The target is the enamine deaminase RidA from an unclassified Arthrobacter; the sequence may be one domain of the full protein.

Target sequence: MKRKLEAATVGPFSAGIISDGICYLSAQGGLDPMTGDVVPGGIRAETRQAMENIAAILASGGMTLDDVLTVTCYLTDISEWPAMNEEYASHFGADQILPARTAVAVAALPLNLRIEIAATARAPR

Starting nanobody, numbered straight along the chain: QVQLQESGGGLVQPGGSLRLSCAASGSIISLHIMGWYRQPPGKQREWVATIQRNGAPIYADSVKGRFAISRDNAKNTVYLQMNDLKPEDTAVYYCNAIRGRSSSWGQGTQVTVSS

Structures and binding effects alike are computed here, not measured, so however plausible an effect sounds, it is only a prediction.

## Step 1: Gln52Tyr

Problem: Imagine a version of the starting nanobody that differs only by Gln52Tyr, in the second binding loop, CDR2. How would its affinity for the target compare?

Solution: Much higher affinity, by prediction, so Tyr52 is carried forward. The starting design has no trustworthy modelled placement on the target, so there are no old contacts to compare. With the swap, Tyr52 packs against the target's Pro33, Asn53 and Ala56. A likely reason is that the large aromatic ring offers more surface for packing than glutamine does.

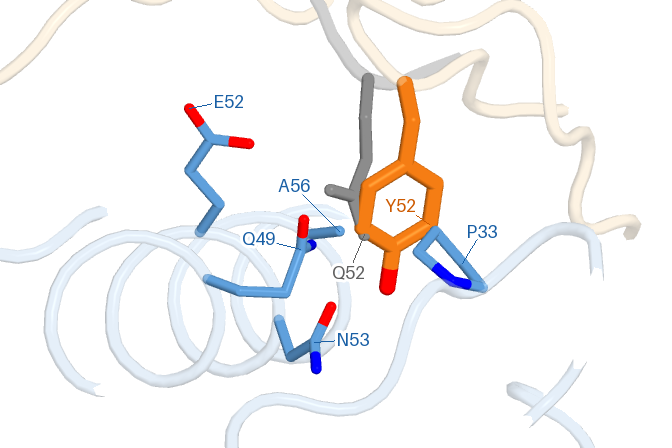
Close-up of Gln52Tyr, with the old side chain in gray, the new one in orange and target residues including Pro33, Asn53 and Ala56 in blue. The close-ups each come from a single predicted structure, whose polar contacts are dashed; a bond that most other predictions lack is treated as absent in the text.

## Step 2: Asn54Met

Problem: Suppose someone swaps in Asn54Met, two positions along CDR2 from the new tyrosine. Would that be an upgrade for binding?

Solution: No, it is predicted to be a large downgrade, and Asn54 stays. In the incumbent, Asn54 hydrogen-bonds to the target's Asp32. With methionine, the model no longer settles on a reliable placement. The probable cause is polarity: methionine's nonpolar side chain is a poor substitute for asparagine as a hydrogen-bonding partner to a charged aspartate.

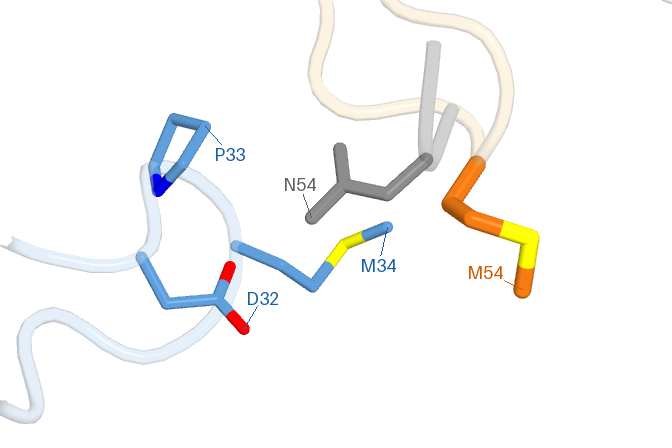
Close-up of Asn54Met, laid onto the earlier design's pose, with the target's Asp32, Pro33 and Met34.

## Step 3: Ile33His

Problem: A colleague thinks the Ile33His variant, changed in CDR1, binds the target more poorly than the incumbent. Is that true?

Solution: Yes, your colleague is right as far as the predictions go, and the drop is large. The incumbent keeps Ile33, which packs on Glu52, Ala55 and Ala56 of a target helix. The histidine version has no dependable pose, so its own contacts can't be read. Histidine is more polar than isoleucine, which probably suits the two alanines less well.

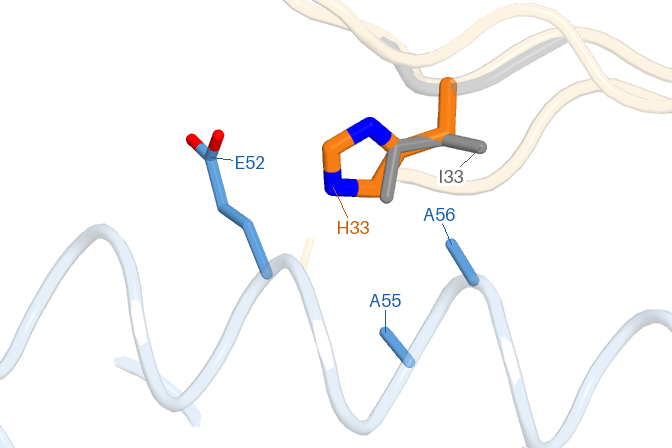
Close-up of Ile33His, laid onto the earlier design's pose, with the target's Glu52, Ala55 and Ala56.

## Step 4: Ile98Glu

Problem: Would the binder bind better or worse after Ile98Glu, a swap in the third binding loop, CDR3?

Solution: Much worse, according to the prediction, so Ile98 remains. Ile98 makes only light contact with the target's Ala59 and Thr64, yet with glutamate the modelled complex loses its clear placement. Glutamate brings a negative charge to a spot where a nonpolar side chain sat beside an alanine and a threonine, and that charge may be costly to bury.

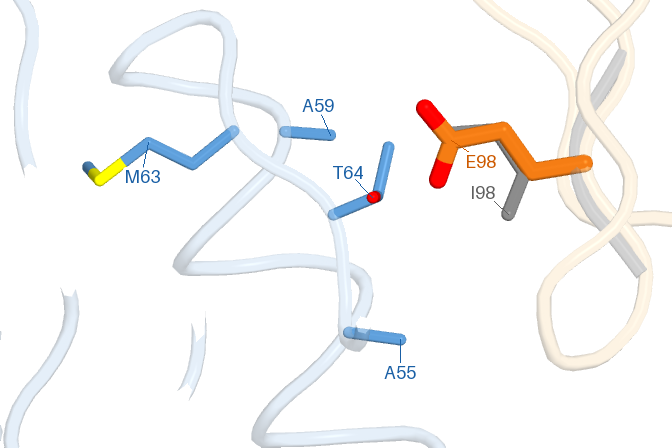
Close-up of Ile98Glu, laid onto the earlier design's pose, with the target's Ala55, Ala59, Met63 and Thr64.

## Step 5: Thr50Tyr, Tyr52Val, Gly55Tyr and Arg101Lys

Problem: Imagine a version of this binder that differs from the incumbent only by Thr50Tyr, Tyr52Val and Gly55Tyr in CDR2, plus Arg101Lys in CDR3. How would its affinity compare?

Solution: Far lower affinity is predicted, and none of the four is kept. In the incumbent, Thr50 packs on the target's Ala56, and Tyr52 on Pro33, Asn53 and Ala56. Gly55 grazes Met34, while Arg101 lies loosely against Asp66, His91, Gly93, Asp95 and Gln96. The variant has no firm pose. Losing the ring at position 52 may contribute, but with four swaps made together the blame can't be divided.

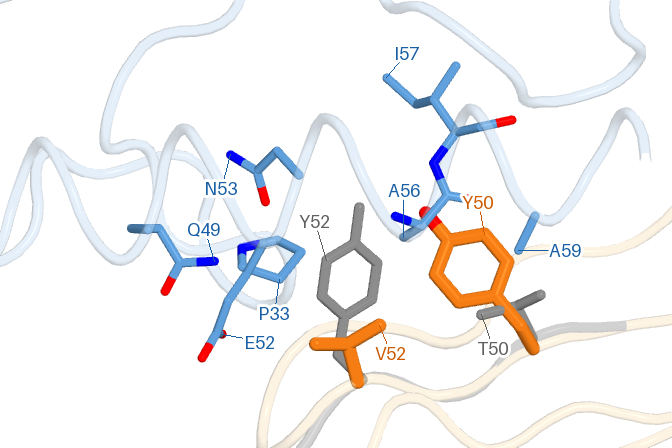
Close-up of Tyr52Val and Thr50Tyr, laid onto the earlier design's pose, with target residues including Pro33, Glu52, Asn53 and Ala56.

## Step 6: Ile33Leu

Problem: Suppose someone swaps in Ile33Leu, returning to the CDR1 position of step 3. Would that be an upgrade for binding?

Solution: Yes, a predicted upgrade, and Leu33 joins the incumbent. Old and new side chains pack on the same target residues: Glu52, Ala55 and Ala56. Elsewhere, the binder's Tyr52 gains a hydrogen bond to the target's Asn53. Leucine and isoleucine are equally greasy and differ only in branching, so a slightly better fit is a reasonable guess, though the contacts at position 33 don't show it.

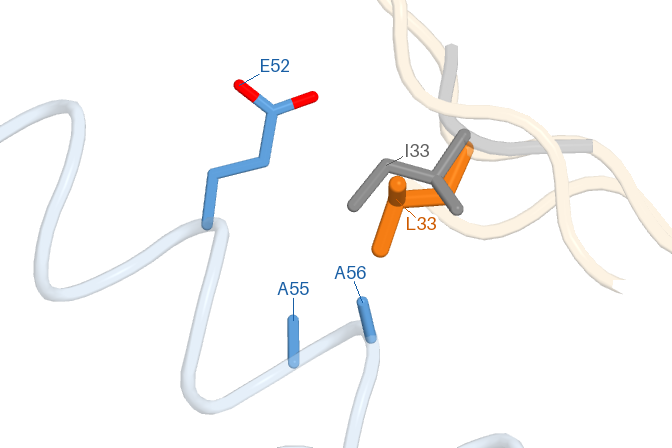
Close-up of Ile33Leu with the target's Glu52, Ala55 and Ala56.

## Step 7: Ser102Asp

Problem: My colleague thinks the Ser102Asp variant, changed in CDR3, binds the target more poorly than the incumbent. Is that so?

Solution: Yes, the prediction sides with your colleague, and by a wide margin. Ser102 stays for now. Neither the serine nor the aspartate holds a lasting contact with the target. The swap does add a negative charge, but the contacts offer no explanation for so large an effect.

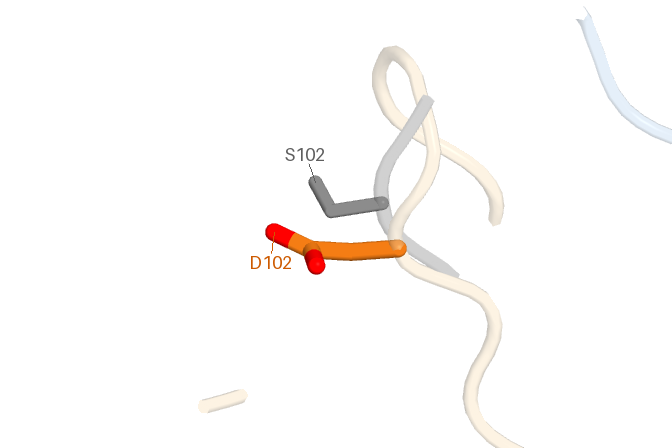
Close-up of Ser102Asp, with no target residue near enough to be drawn.

## Step 8: Tyr52Arg

Problem: Would the binder bind better or worse after Tyr52Arg, in CDR2?

Solution: Much worse, the model predicts, so the tyrosine keeps its place. Tyr52 packs on the target's Pro33, Glu52, Asn53 and Ala56 and hydrogen-bonds to Asn53. Arg52 packs only on Pro33 and Ala56, and the hydrogen bond is gone. Arginine's flexible, charged chain is probably a weaker packing partner here than an aromatic ring, and no salt bridge with Glu52 appears to make up for it.

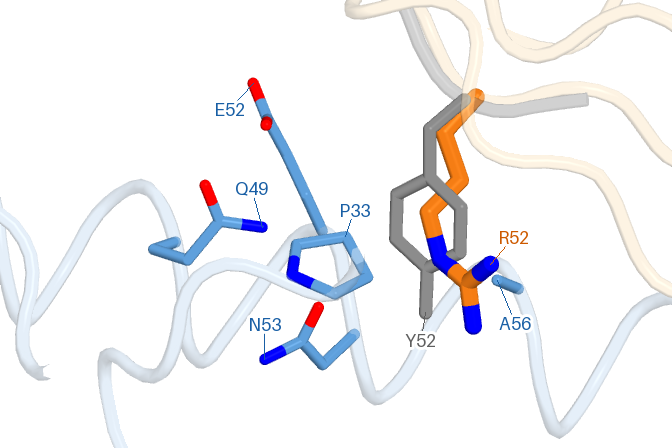
Close-up of Tyr52Arg with the target's Pro33, Gln49, Glu52, Asn53 and Ala56.

## Step 9: Ser103Ala

Problem: Imagine a version of this binder that differs from the incumbent only by Ser103Ala, near the end of CDR3. How would its affinity for the target compare?

Solution: Higher affinity, by prediction, and Ala103 is carried forward. The contacts hardly change: serine and alanine each just brush the target's Thr64. Alanine lacks serine's polar hydroxyl, which may be no loss where it makes no hydrogen bond to the target, but the contacts don't account for the gain.

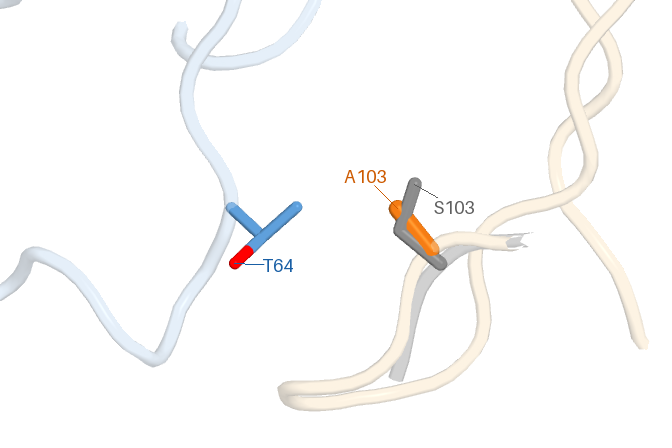
Close-up of Ser103Ala with the target's Thr64.

## Step 10: Arg53Ser

Problem: Suppose someone swaps in Arg53Ser, between Tyr52 and Asn54 in CDR2. Would that be an upgrade for binding?

Solution: No, more of a wash: predicted binding is about the same, and the incumbent keeps Arg53. Arg53 packs on the target's Glu52 and forms a salt bridge with it, while its backbone hydrogen-bonds to the same residue. Ser53 keeps the backbone bond and adds a side-chain hydrogen bond to Glu52. That new bond may roughly offset the lost salt bridge.

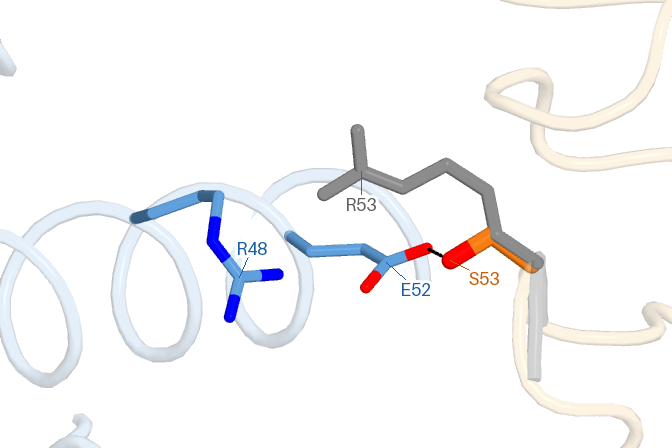
Close-up of Arg53Ser with the target's Arg48 and Glu52.

## Step 11: Leu31Asp, Arg53Pro, Arg101Val and Ser102Asp

Problem: Is it true, as my colleague thinks, that a variant with Leu31Asp in CDR1, Arg53Pro in CDR2, and Arg101Val and Ser102Asp in CDR3 binds more poorly than the incumbent?

Solution: No, it is predicted to bind more strongly, and all four swaps are carried forward. Pro53 still packs on the target's Glu52, but the salt bridge and backbone hydrogen bond there are gone. Arg101 packs on Asp66 and Gln96 and has a salt bridge with Asp66. Val101 gives up that bridge, keeps the backbone hydrogen bond to Thr64, and packs on Leu65, Asp66, Phe92 and Gln96.

Positions 31 and 102 have no steady target contact before or after, and Leu33 stops packing on Glu52. Nonpolar valine beside Leu65 and Phe92 may help, but the four arrive together and the gain can't be assigned. Ser102Asp, so costly alone in step 7, is evidently tolerated in this company.

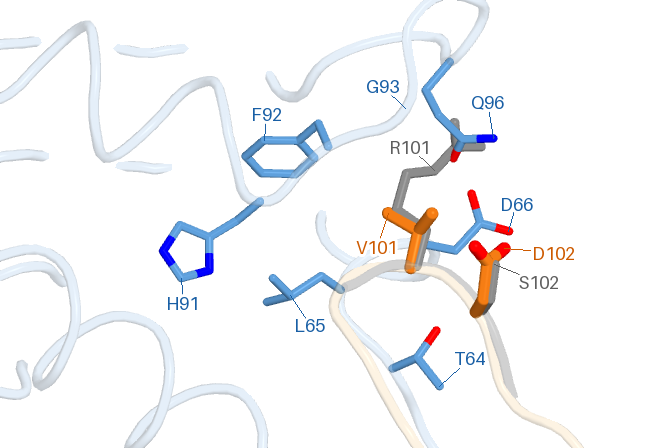
Close-up of Arg101Val and Ser102Asp with target residues including Thr64, Leu65, Asp66, Phe92 and Gln96.

## Step 12: Leu33Tyr

Problem: Would the binder bind better or worse after Leu33Tyr, in CDR1?

Solution: Worse, apparently, and by a large predicted margin, so Leu33 stays. Leu33 packs on the target's Ala55 and Ala56. With tyrosine, the model can't place the binder with any assurance. Tyrosine is much bulkier than leucine, and the space beside the alanines may not accommodate it.

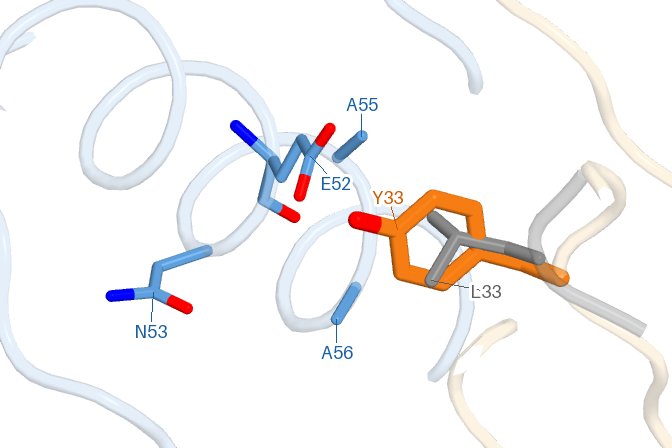
Close-up of Leu33Tyr with the target's Glu52, Asn53, Ala55 and Ala56.

## Step 13: Leu33Met

Problem: Imagine a version of this binder that differs from the incumbent only by Leu33Met. How would its affinity for the target compare?

Solution: Much lower affinity is predicted, and the leucine is retained. Met33 packs on the target's Glu52 and Ala56 but loses Ala55, and over in CDR3 Ile98 no longer packs on Ala59. Methionine is also nonpolar, so greasiness alone doesn't seem to be enough; its longer, unbranched chain may fit less well.

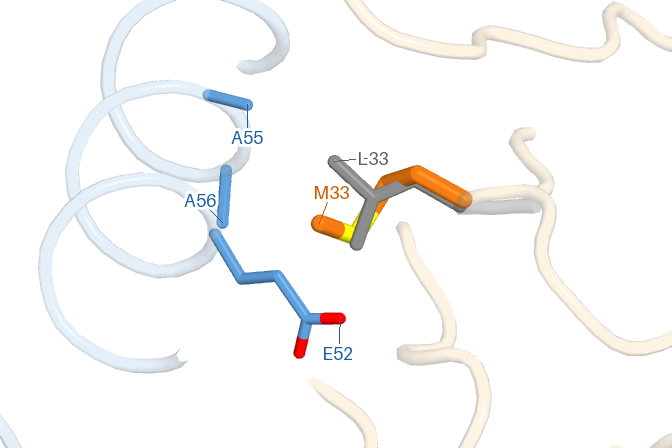
Close-up of Leu33Met with the target's Glu52, Ala55 and Ala56.

## Step 14: Tyr52Gln

Problem: Suppose someone swaps in Tyr52Gln, putting the original CDR2 residue back into the improved binder. Would that be an upgrade?

Solution: No, a predicted downgrade, and Tyr52 stays. Gln52 hydrogen-bonds to the target's Gln49 and Asn53 and packs on Glu52 and Ala56, but the tyrosine's packing on Pro33 and Asn53 is lost. Elsewhere, Thr50 gains packing on Ala56, while Asn54 loses its hydrogen bond to Asp32 and Ile98 its packing on Ala59. One extra hydrogen bond at position 52 probably doesn't repay the lost aromatic packing and the losses nearby.

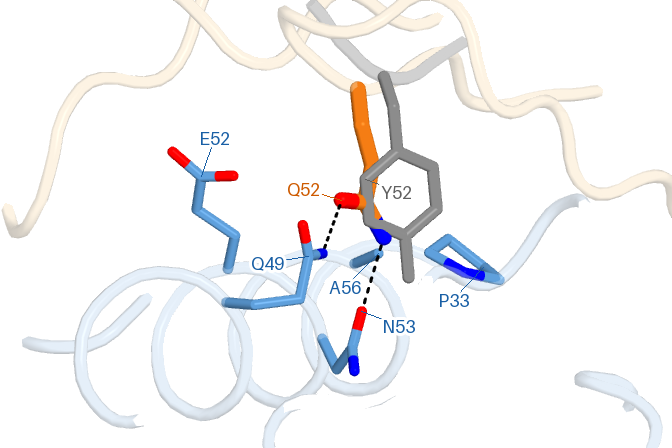
Close-up of Tyr52Gln with the target's Pro33, Gln49, Glu52, Asn53 and Ala56.

## Step 15: Pro53Tyr

Problem: A colleague thinks the Pro53Tyr variant, changed in CDR2, binds the target more poorly than the incumbent. Is that true?

Solution: Yes, the prediction agrees with your colleague, and Pro53 remains. Both residues pack on the target's Glu52, and the tyrosine even adds a hydrogen bond to it. On contacts alone it should do at least as well, so they don't explain the drop.

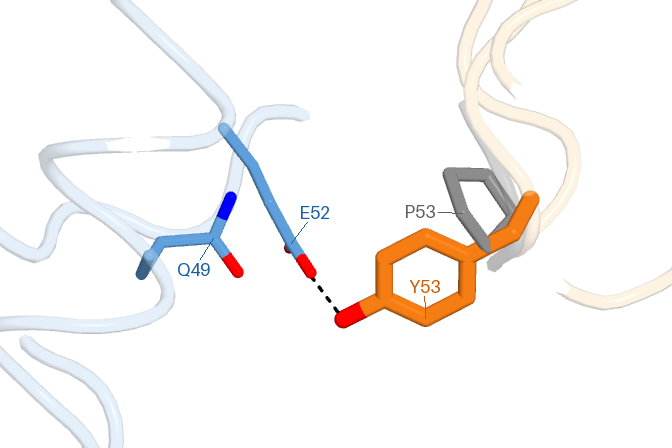
Close-up of Pro53Tyr with the target's Gln49 and Glu52.

## Step 16: Leu33Ile

Problem: Would the binder bind better or worse after Leu33Ile, which reverses step 6 in the current background?

Solution: Worse, by prediction, so leucine holds the position. Ile33 packs on the target's Glu52, Ala55 and Ala56, whereas Leu33 packs only on the two alanines. The extra contact doesn't translate into stronger predicted binding. The result agrees with step 6, and a subtle difference in shape is the likeliest reason, though the contacts don't reveal it.

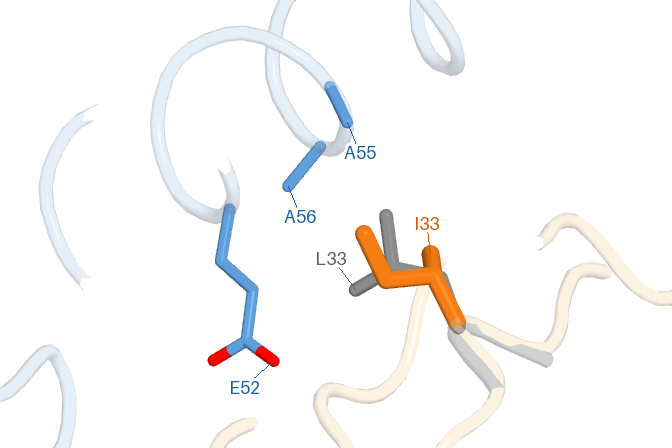
Close-up of Leu33Ile with the target's Glu52, Ala55 and Ala56.

## Step 17: Val101Leu

Problem: Imagine a version of this binder that differs from the incumbent only by Val101Leu, in CDR3. How would its affinity for the target compare?

Solution: Much lower affinity is predicted, and Val101 stays. Residue 101 keeps all its contacts: the backbone hydrogen bond to the target's Thr64 and packing on Leu65, Asp66, Phe92 and Gln96. The losses are next door, where Ile98 no longer packs on Ala59 and Gly100 loses its backbone-to-backbone hydrogen bond with Leu65. Leucine's larger side chain may be disturbing the rest of the loop.

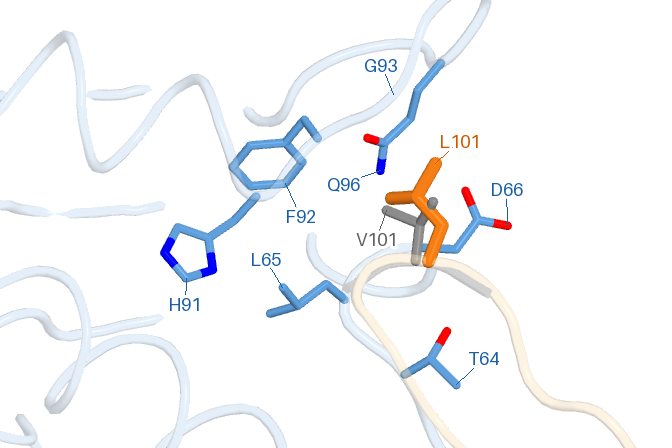
Close-up of Val101Leu with target residues including Thr64, Leu65, Asp66, Phe92 and Gln96.

## Step 18: Asn54Asp

Problem: Suppose someone swaps in Asn54Asp, in CDR2. Would that be an upgrade for binding?

Solution: No, a large downgrade by prediction. Asn54 hydrogen-bonds to the target's Asp32; Asp54 instead sets one negative charge close to another. The two side chains are nearly the same size, so repulsion between like charges is the natural explanation.

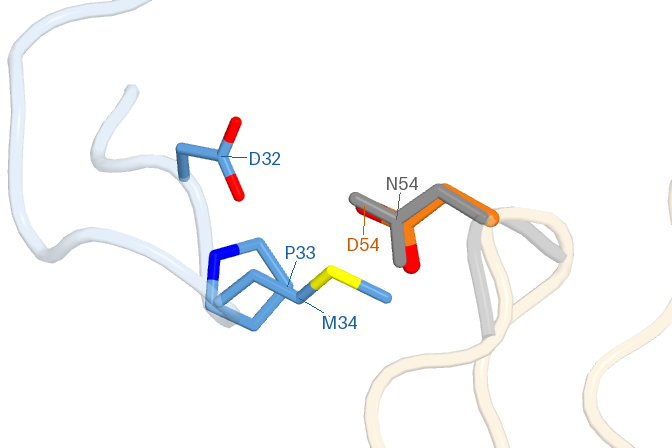
Close-up of Asn54Asp with the target's Asp32, Pro33 and Met34.

## The final design

The overall best is the incumbent from step 11. It carries Leu31Asp, Ile33Leu, Gln52Tyr, Arg53Pro, Arg101Val, Ser102Asp and Ser103Ala, and is predicted to bind far better than the starting nanobody, with a confident modelled interface.

Final sequence: QVQLQESGGGLVQPGGSLRLSCAASGSIISDHLMGWYRQPPGKQREWVATIYPNGAPIYADSVKGRFAISRDNAKNTVYLQMNDLKPEDTAVYYCNAIRGVDASWGQGTQVTVSS

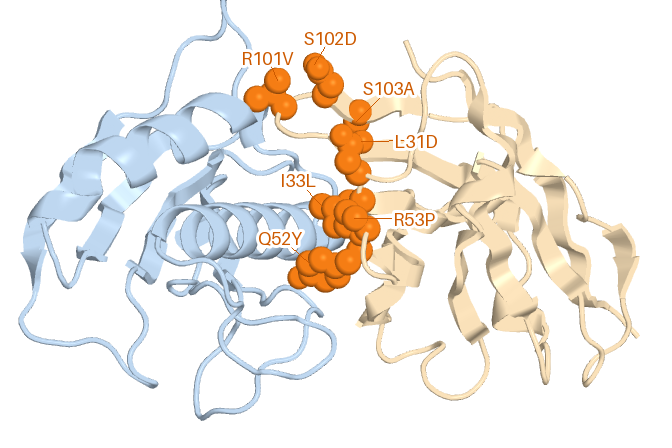
The whole final complex, with the target in pale blue, the binder in pale orange and the side chains that differ from the start as orange spheres.

## What this target wants from a binder

The predictions favor an aromatic residue at binder position 52, where tyrosine packs around the target's Pro33, Glu52, Asn53 and Ala56; glutamine and arginine both do worse. Position 33, against the target's Ala55 and Ala56, favors leucine specifically. Isoleucine is somewhat worse, while histidine, tyrosine and methionine are much worse.

Position 54 needs a neutral side chain that can hydrogen-bond to the target's Asp32. Asparagine does this; avoid aspartate, which repels, and methionine, which is nonpolar.

In CDR3, position 98 favors a nonpolar side chain beside Ala59 and Thr64, and glutamate should be avoided. At position 101, compact valine suits the surface around Leu65 and Phe92, and leucine is predicted to be much worse. Valine's advantage over the original arginine is less certain, because it arrived with three other swaps.

Position 53 is more forgiving, with arginine and serine about equal, though tyrosine is worse than proline. Alanine is favored at 103 for reasons the contacts don't show. Aspartate at 102 depends on its surroundings: harmful alone, accepted within a group. Finally, a longer list of contacts is no guarantee, since Pro53Tyr and Leu33Ile each add one and are still predicted to bind less well.